# Redesigning a minibinder at its interface

The target was the UPF0235 protein C15orf40-like protein from Artiodactyla.

Target sequence: MLQFGDRCPVAVDPKGCVTIAIHATPGSKQNAVTDLTIEAVSVAIVAPRLEEEAELHLYLSKILELRKSGVVLDKGGRSCEKVVKLLASTTPEEILEKLKNKS

Starting binder sequence: SEEEEEEKLSKYYRGQVIAYFLFLIIIILKEYGDDEELEKMLNGERKKFKKKLKKIKILNEKDVKKEKKKAKKILKKAIKKYEKRKKKKNQ

The predicted pose of the binder on its target:
């Protein structure tokens, strides 16, 4: 039986910026978007834990087709649960489409 | 002005609801193995829903919850319709 929650990992903040809840896993064989769940977009990153944040930032900039300066890690730091804020003019629907296509 | 702030918040809320609708479609298609017929049906419903939602000038937080409930009902109904069609074809 398919049940629906009310949450979505891609949203907007009150200032109109798109936000993405990320679950990052370091030490993978390749960078990939591995799942889209109600809690987060799961992302596998080739870099070890200490280098994960920088690699995640580069990877997201690439797949979302945004400048590095337009992708900000807003919360999470070294934790697996991160929030990314996008400063570019975009919509949560457009971002979700790009993440789906890379999944 | 108050009206300008309400319109700004409404765009923000509308964007959230539209993204939520698409996210639900992604979840459904994962369950049903990316079936082409179902995907066509669900994206047709997304197009209709977006058009209706864009006509609403003012949305508040209460309206977002209401629109998400509508989205769930729309997609559940589409799934039932698809399942009935699939059952008839297999008879």
């Amino acid at each position: 039986m398919l049940q629906f929650g009310d949450r979505c990992p891609v949203a907007v903040d009150p200032k109109g910026c798109v936000t993405i809840a990320i679950h990052a896993t370091p030490g993978s064989k390749q960078n990939a978007v591995t799942d889209l769940t109600i809690e987060a977009v799961s992302v596998a990153i080739v870099a070890p834990r200490l280098e994960e944040e920088a690699e995640l930032h580069l990877y997201l900039s690439k797949i979302l087709e945004l400048r590095k300066s337009g992708v900000v890690l807003d919360k999470g730091g070294r934790s697996c649960e991160k929030v990314v804020k996008l400063l570019a003019s975009t919509t949560p629907e457009e971002i979700l489409e790009k993440l789906k296509n890379k999944s | 002005s108050e009206e300008e702030e309400e319109e700004k918040l409404s765009k923000y809320y509308r964007g959230q609801v539209i993204a939520y609708f698409l996210f639900l479609i992604i979840i459904i298609l994962k369950e049903y193995g990316d079936d082409e017929e179902l995907e066509k049906m669900l994206n047709g419903e997304r197009k209709k829903f977006k058009k209706k939602l864009k006509k609403i000038k003012i949305l508040n937080e209460k309206d977002v919850k209401k629109e998400k409930k509508k989205a769930k009902k729309i997609l559940k109904k589409a799934i039932k319709k698809y399942e009935k069609r699939k059952k008839k074809k297999n008879q």

All structures and effects on binding described here were computed, and none has been tested by experiment.

## 1. Positions 20, 23 and 50

We began with three binder substitutions: Y to W at position 20, F to I at position 23 and K to N at position 50. On this prediction, they would make binding weaker than in the starting design, which stayed the running best.

On binder helix 1, W20 kept the hydrogen bond to the backbone of target G5. The smaller I23 still touched target C8, P9, L36 and L96, but fell short of T37 and I38. On helix 2, N50 gave up a salt bridge with target E93. The poorer fit at position 23 was a plausible cause, though it was not isolated.

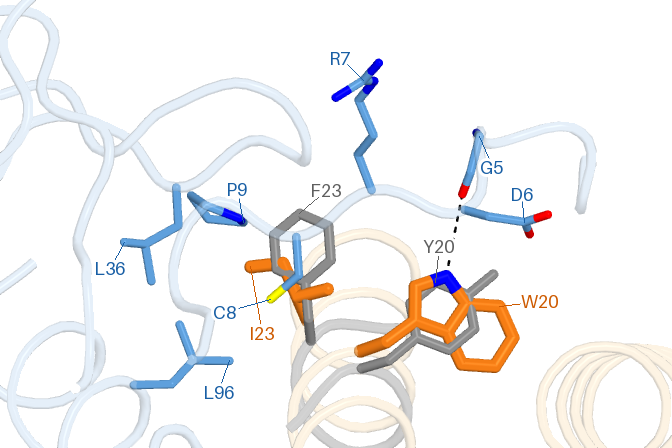
F to I at position 23 and Y to W at position 20 near target G5, D6, C8, P9, L36 and L96, with old side chains gray, new ones orange and target residues blue. Each close-up shows one of several predicted models, with close polar atoms joined by dashes; only those that persist from model to model count as bonds in the text.

## 2. Position 76

Next came K to N at position 76, on binder helix 3, which probably made no difference to predicted binding. The lysine had rested against target F4. The asparagine instead touched target M1 and hydrogen bonded to the backbone of L2, perhaps an even trade. The running best kept K76.

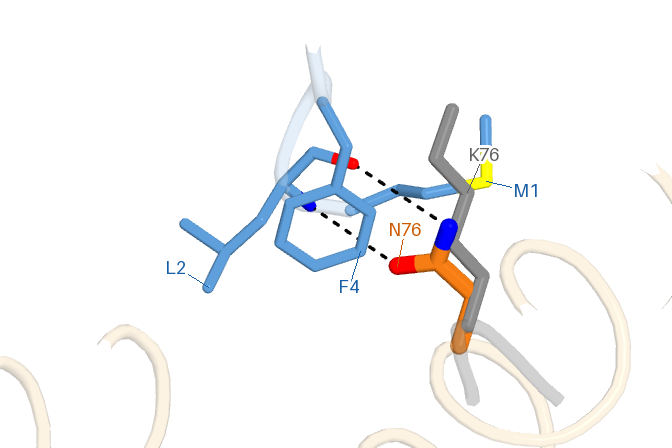
K to N at position 76, beside target M1, L2 and F4.

## 3. Positions 18 and 19

This variant paired I to K at position 18 with A to Y at position 19, both on helix 1. The predicted effect on binding was strongly unfavorable, and neither was kept.

Binder I18 had lain against target E93, and A19 against target P92. The variant could not be placed reliably on the target, so we had no new contacts to inspect. A tyrosine ring may have been too large for a space that suited alanine, but the lysine could also have contributed.

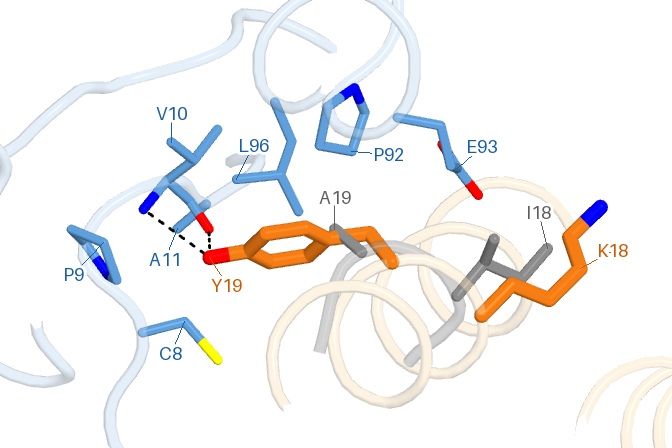
A to Y at position 19 and I to K at position 18, with target residues including P92, E93 and L96.

## 4. Positions 23, 30 and 68

Here we had F to L at position 23, K to L at position 30 and K to L at position 68. Together they seemed to diminish predicted affinity sharply, and the running best stood.

No dependable bound structure emerged, but the old contacts showed what was at stake. Binder F23 had filled a largely hydrophobic patch. Binder K30 had formed a salt bridge with target D35 and a hydrogen bond to the L36 backbone, while binder K68 had bonded to the backbone of target D6. A leucine side chain could supply neither those polar interactions nor the breadth of a ring.

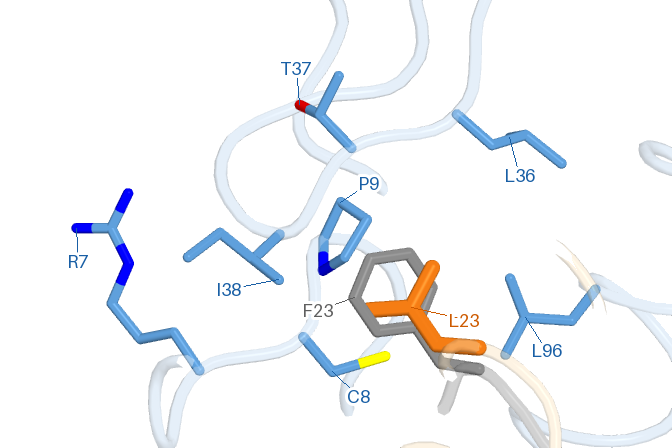
F to L at position 23, among target C8, P9, L36, T37, I38 and L96.

## 5. Positions 19 and 50

Then came A to P at position 19 with K to R at position 50. It would seem that this pair left computed affinity far lower, and it was dropped.

Locally, little changed: binder P19 still met target P92, and binder R50 kept the salt bridge with target E93. Along helix 1, however, binder Q16 lost its packing against target V12, binder L22 traded target E97 for E93, and binder K30 lost its hydrogen bond to target L36. Proline lacks the backbone NH that a helix relies on, so distortion of this helix was a reasonable inference.

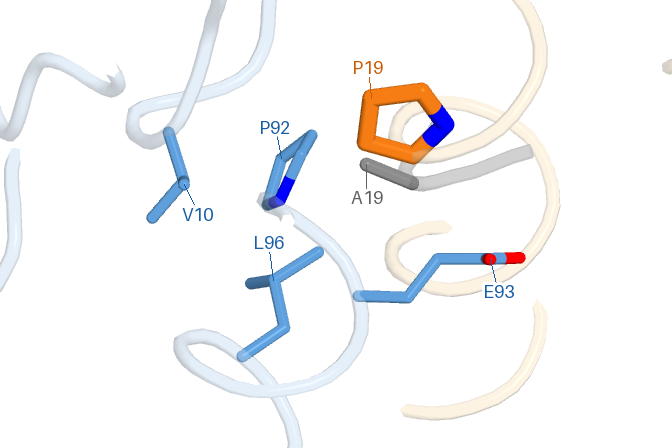
A to P at position 19, near target V10, P92, E93 and L96.

## 6. Positions 12 and 72

This variant combined Y to R at position 12 with K to R at position 72. On this prediction, the pair would make binding stronger, and it became the running best.

On helix 1, binder R12 preserved the tyrosine's contact with target V12 and also reached G16. On helix 3, binder R72 did what the lysine had done, lying against target F4 and pairing with D6. Arginine offers a long aliphatic stem as well as a charged tip, which may have suited both sites. Neither substitution could be credited alone.

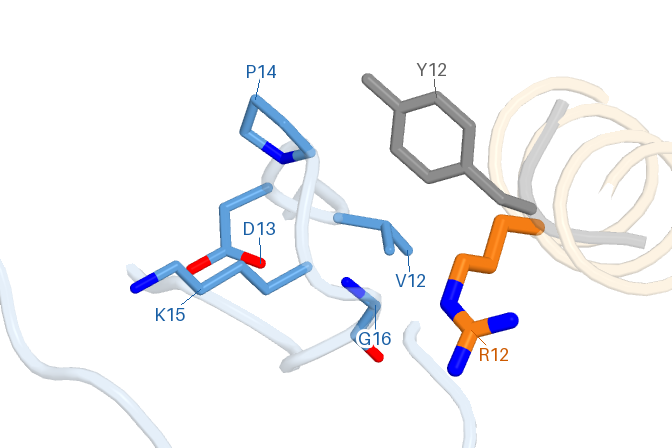
Y to R at position 12, beside the target stretch from V12 to G16.

## 7. Positions 6, 14 and 50

Onto that design went E to R at position 6, R to K at position 14 and K to R at position 50. In the model, they probably impaired binding, and the set was not kept.

Binder positions 6 and 14 had no lasting contact with the target before or after. Binder R50 retained the salt bridge with target E93, though without the lysine's packing, and binder R12 slipped off target V12. These contacts did not reveal which substitution was responsible.

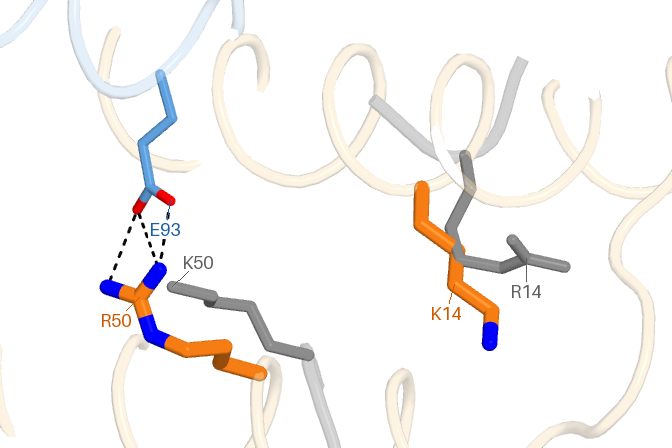
K to R at position 50 and R to K at position 14, with target E93.

## 8. Position 50

We then saw K to R at position 50 alone. The predicted effect was essentially nil, and the running best kept its lysine. The salt bridge with target E93 survived, and another appeared between binder E39 and target K100. This suggested that the losses in variants 5 and 7 had depended on their other substitutions.

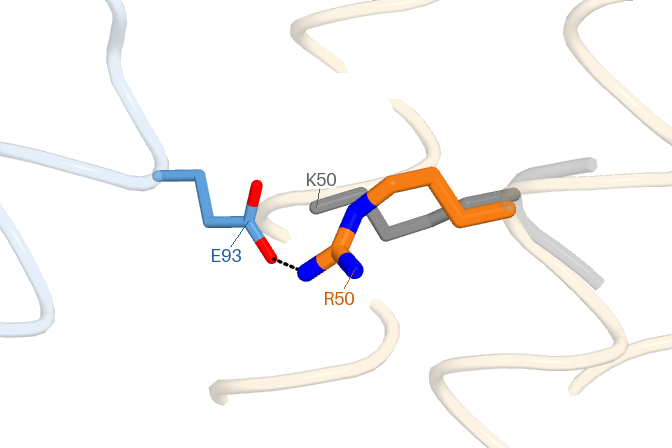
K to R at position 50, opposite target E93.

## 9. Position 16

Q to N at position 16, on helix 1, seemed to enhance predicted affinity and entered the running best. Both amides touched target V12 and hydrogen bonded to its backbone, but asparagine also met target A11. Further along, binder F23 picked up contact with target L96 as binder I26 lost it. The shorter side chain may have fitted more snugly against the target strand while keeping the same polar chemistry.

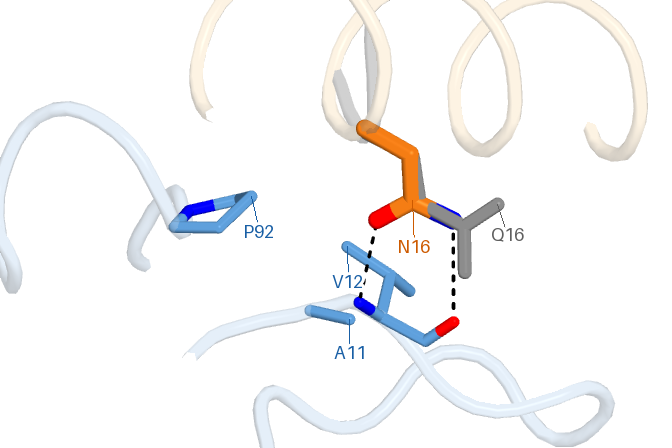
Q to N at position 16, with target A11, V12 and P92.

## 10. Position 46

Next was R to L at position 46, on helix 2. It would seem that this single substitution left modelled affinity much lower, so R46 stayed. The arginine had formed salt bridges with both E93 and E97, one turn apart on a target helix. Leucine, shorter and uncharged, made no sustained contact. That acidic surface apparently needed a positive partner here.

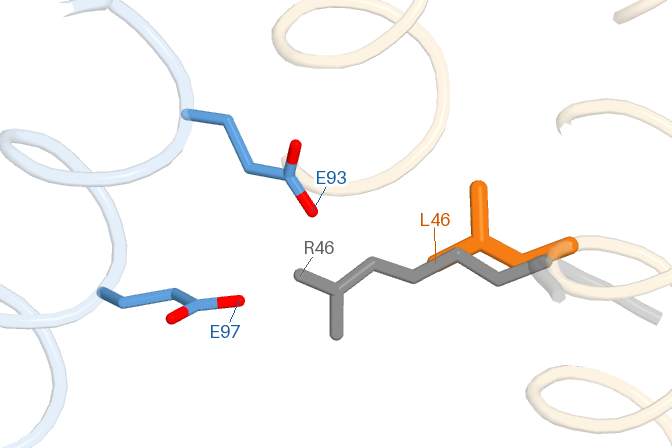
R to L at position 46, facing target E93 and E97.

## 11. Position 50

One turn along the binder helix came K to N at position 50, now alone. On this prediction, binding would be about the same, and the running best was unchanged.

The asparagine only grazed target E93, where the lysine had packed and formed a salt bridge. Salt bridges thus appeared unequal in value: this one may have been spare because binder R46 already engaged the same glutamate. The result also pointed toward positions 20 and 23 as the trouble in variant 1.

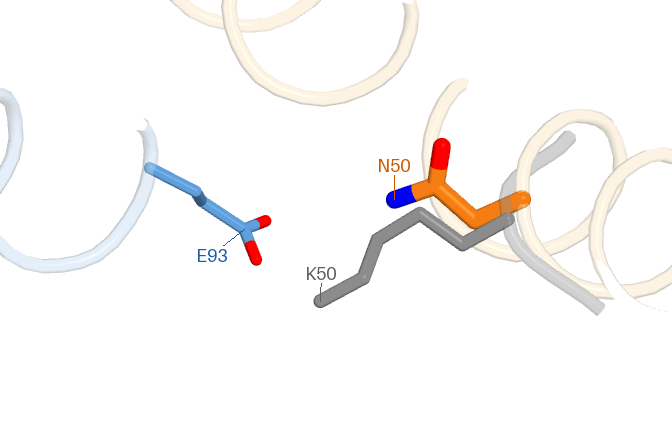
K to N at position 50, opposite target E93.

## 12. Positions 24 and 26

This variant carried L to A at position 24 and I to V at position 26. The pair probably impaired binding, according to the model, and was set aside.

Binder A24 still touched target F4, and binder V26 still met target L36 and K100. Yet binder I28 and K76 both lost target F4, and binder E31 lost target L2. New packing of binder Y20 against target F4 and binder K68 against target D6 apparently did not compensate. Trimming these hydrophobic side chains on helix 1 may have loosened the fit around them.

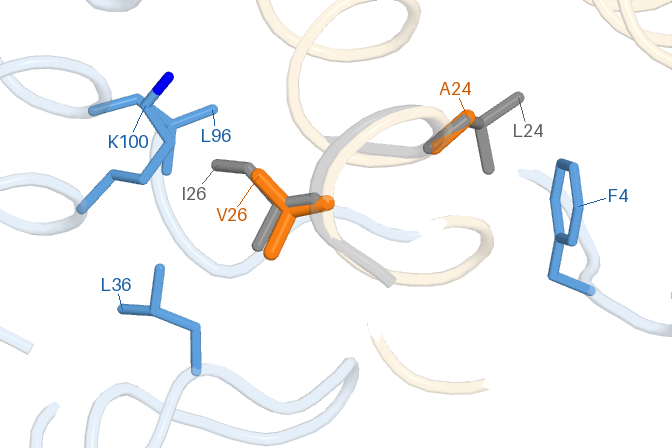
I to V at position 26 and L to A at position 24, with target F4, L36, L96 and K100.

## 13. Positions 19 and 22

A to K at position 19, together with L to N at position 22, seemed to diminish computed affinity greatly. The running best remained in place.

Binder A19 had sat against target P92, and binder L22 against target E97. With no trustworthy placement of the variant, we could only infer crowding by lysine or a loss of leucine's nonpolar surface. Every replacement of A19 had now accompanied a large predicted loss, although always alongside another substitution.

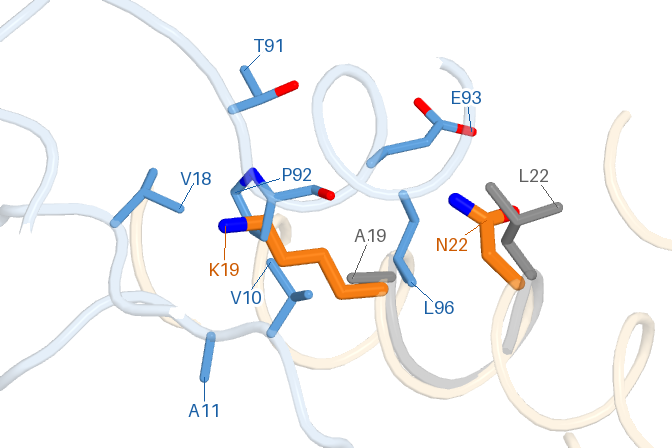
A to K at position 19 and L to N at position 22, overlaid on the earlier design's pose near target P92, E93 and L96.

## 14. Position 23

We came next to F to W at position 23. It would seem that tryptophan left predicted affinity far lower, and F23 was retained.

The larger ring reached target R7 and hydrogen bonded to the T37 backbone, while binder I27 also gained target T37. But the ring no longer touched target L36 or L96. New contacts apparently could not replace a good fit against those leucines. Since isoleucine had kept the leucines and missed T37 and I38, phenylalanine looked best shaped to span the whole patch.

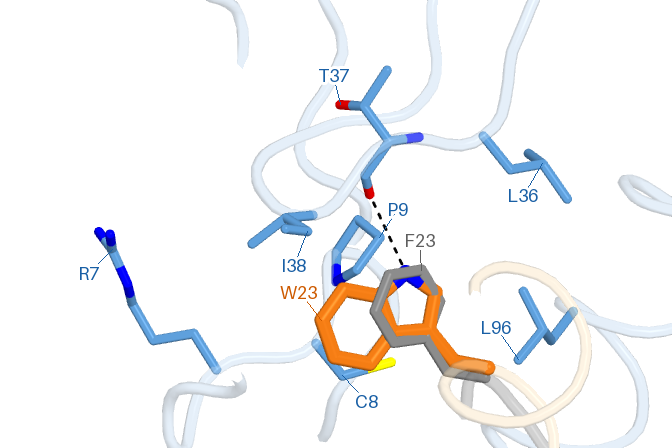
F to W at position 23, among target R7, C8, P9, L36, T37, I38 and L96.

## 15. Positions 14, 29 and 78

This variant brought R to K at position 14, L to E at position 29 and A to V at position 78. The predicted effect was favorable, and all three joined the running best.

Binder L29 had made no stable target contact, whereas E29 formed a salt bridge with target K100. Binder K14 and V78, like their predecessors, had no regular partner on the target. Meanwhile binder I26, I27 and I79 gained contacts with target L96, L2 and F4, respectively. The new charge pair was the most direct explanation, though indirect effects of the other substitutions remained possible.

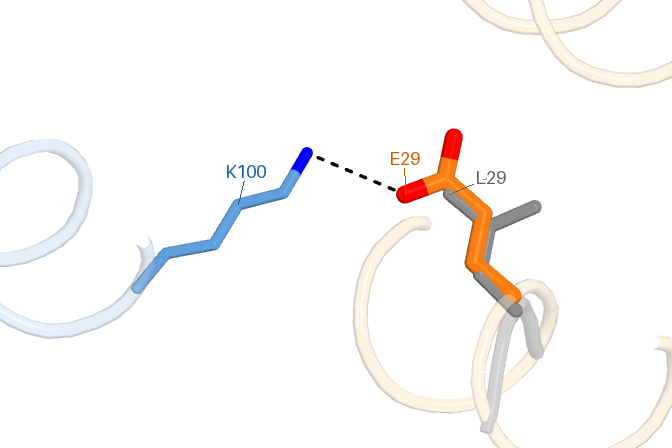
L to E at position 29, beside target K100.

## 16. Position 68

K to A at position 68, on helix 3, seemed to diminish modelled affinity and was not carried forward. The lysine had hydrogen bonded to the backbone of target D6, which alanine's methyl group could not do. Binder F23 also lost target L96, binder L75 replaced I79 against target F4, and binder R12 exchanged a hydrogen bond to target P14 for simple packing. K68 may have helped hold the target's N-terminal loop in position.

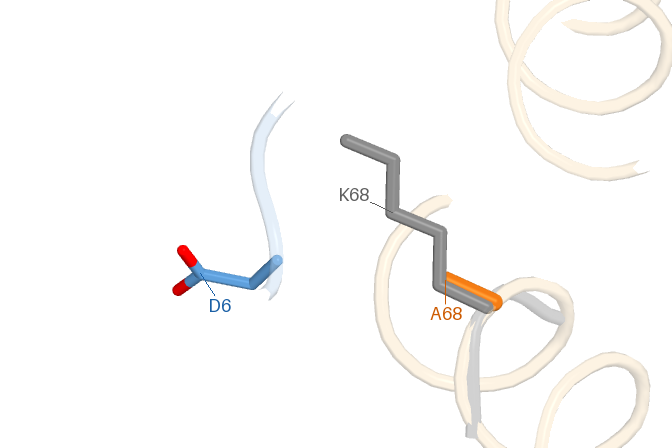
K to A at position 68, near target D6.

## The overall best and what the predictions favored

The overall best was variant 15, predicted to bind far better than the start. It carried Y to R at position 12, R to K at 14, Q to N at 16, L to E at 29, K to R at 72 and A to V at 78.

Final binder sequence: SEEEEEEKLSKRYKGNVIAYFLFLIIIIEKEYGDDEELEKMLNGERKKFKKKLKKIKILNEKDVKKEKKKARKILKKVIKKYEKRKKKKNQ

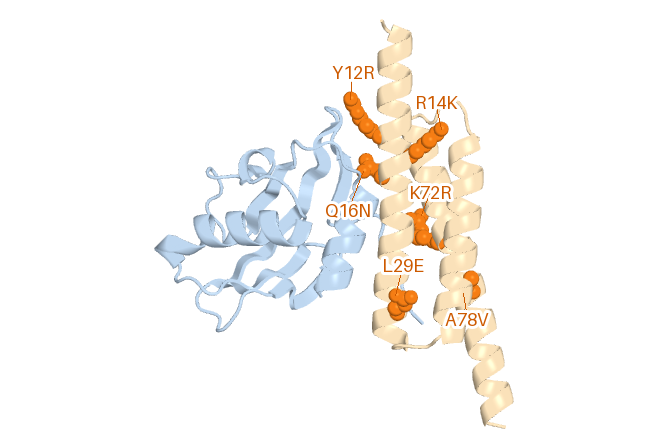
The final complex, with the target pale blue, the binder pale orange and side chains that differ from the start as orange spheres.

So what did this target want? Along binder helix 1, the predictions favored closely fitted nonpolar side chains: phenylalanine at 23 for the patch spanning target C8, L36 and L96, probably a small alanine at 19 against target P92, and the bulk of leucine and isoleucine at 24 and 26. Hydrophobic residues at 18 and 22 also looked worth keeping, though they were only changed in combination.

Around that core, the predictions favored well-placed polar groups. The clearest were binder R46 against target E93 and E97, binder N16 at the backbone of target V12, and binder K68 at the backbone of target D6. Arginines at 12 and 72, and glutamate at 29 facing target K100, had support only from combined substitutions. Binder positions 50 and 76 tolerated the replacements tried.

The predictions argued against resizing the ring at 23, placing bulky residues or proline at 19, trimming 24 and 26 together, and replacing the basic side chains at 46 or 68 with nonpolar ones.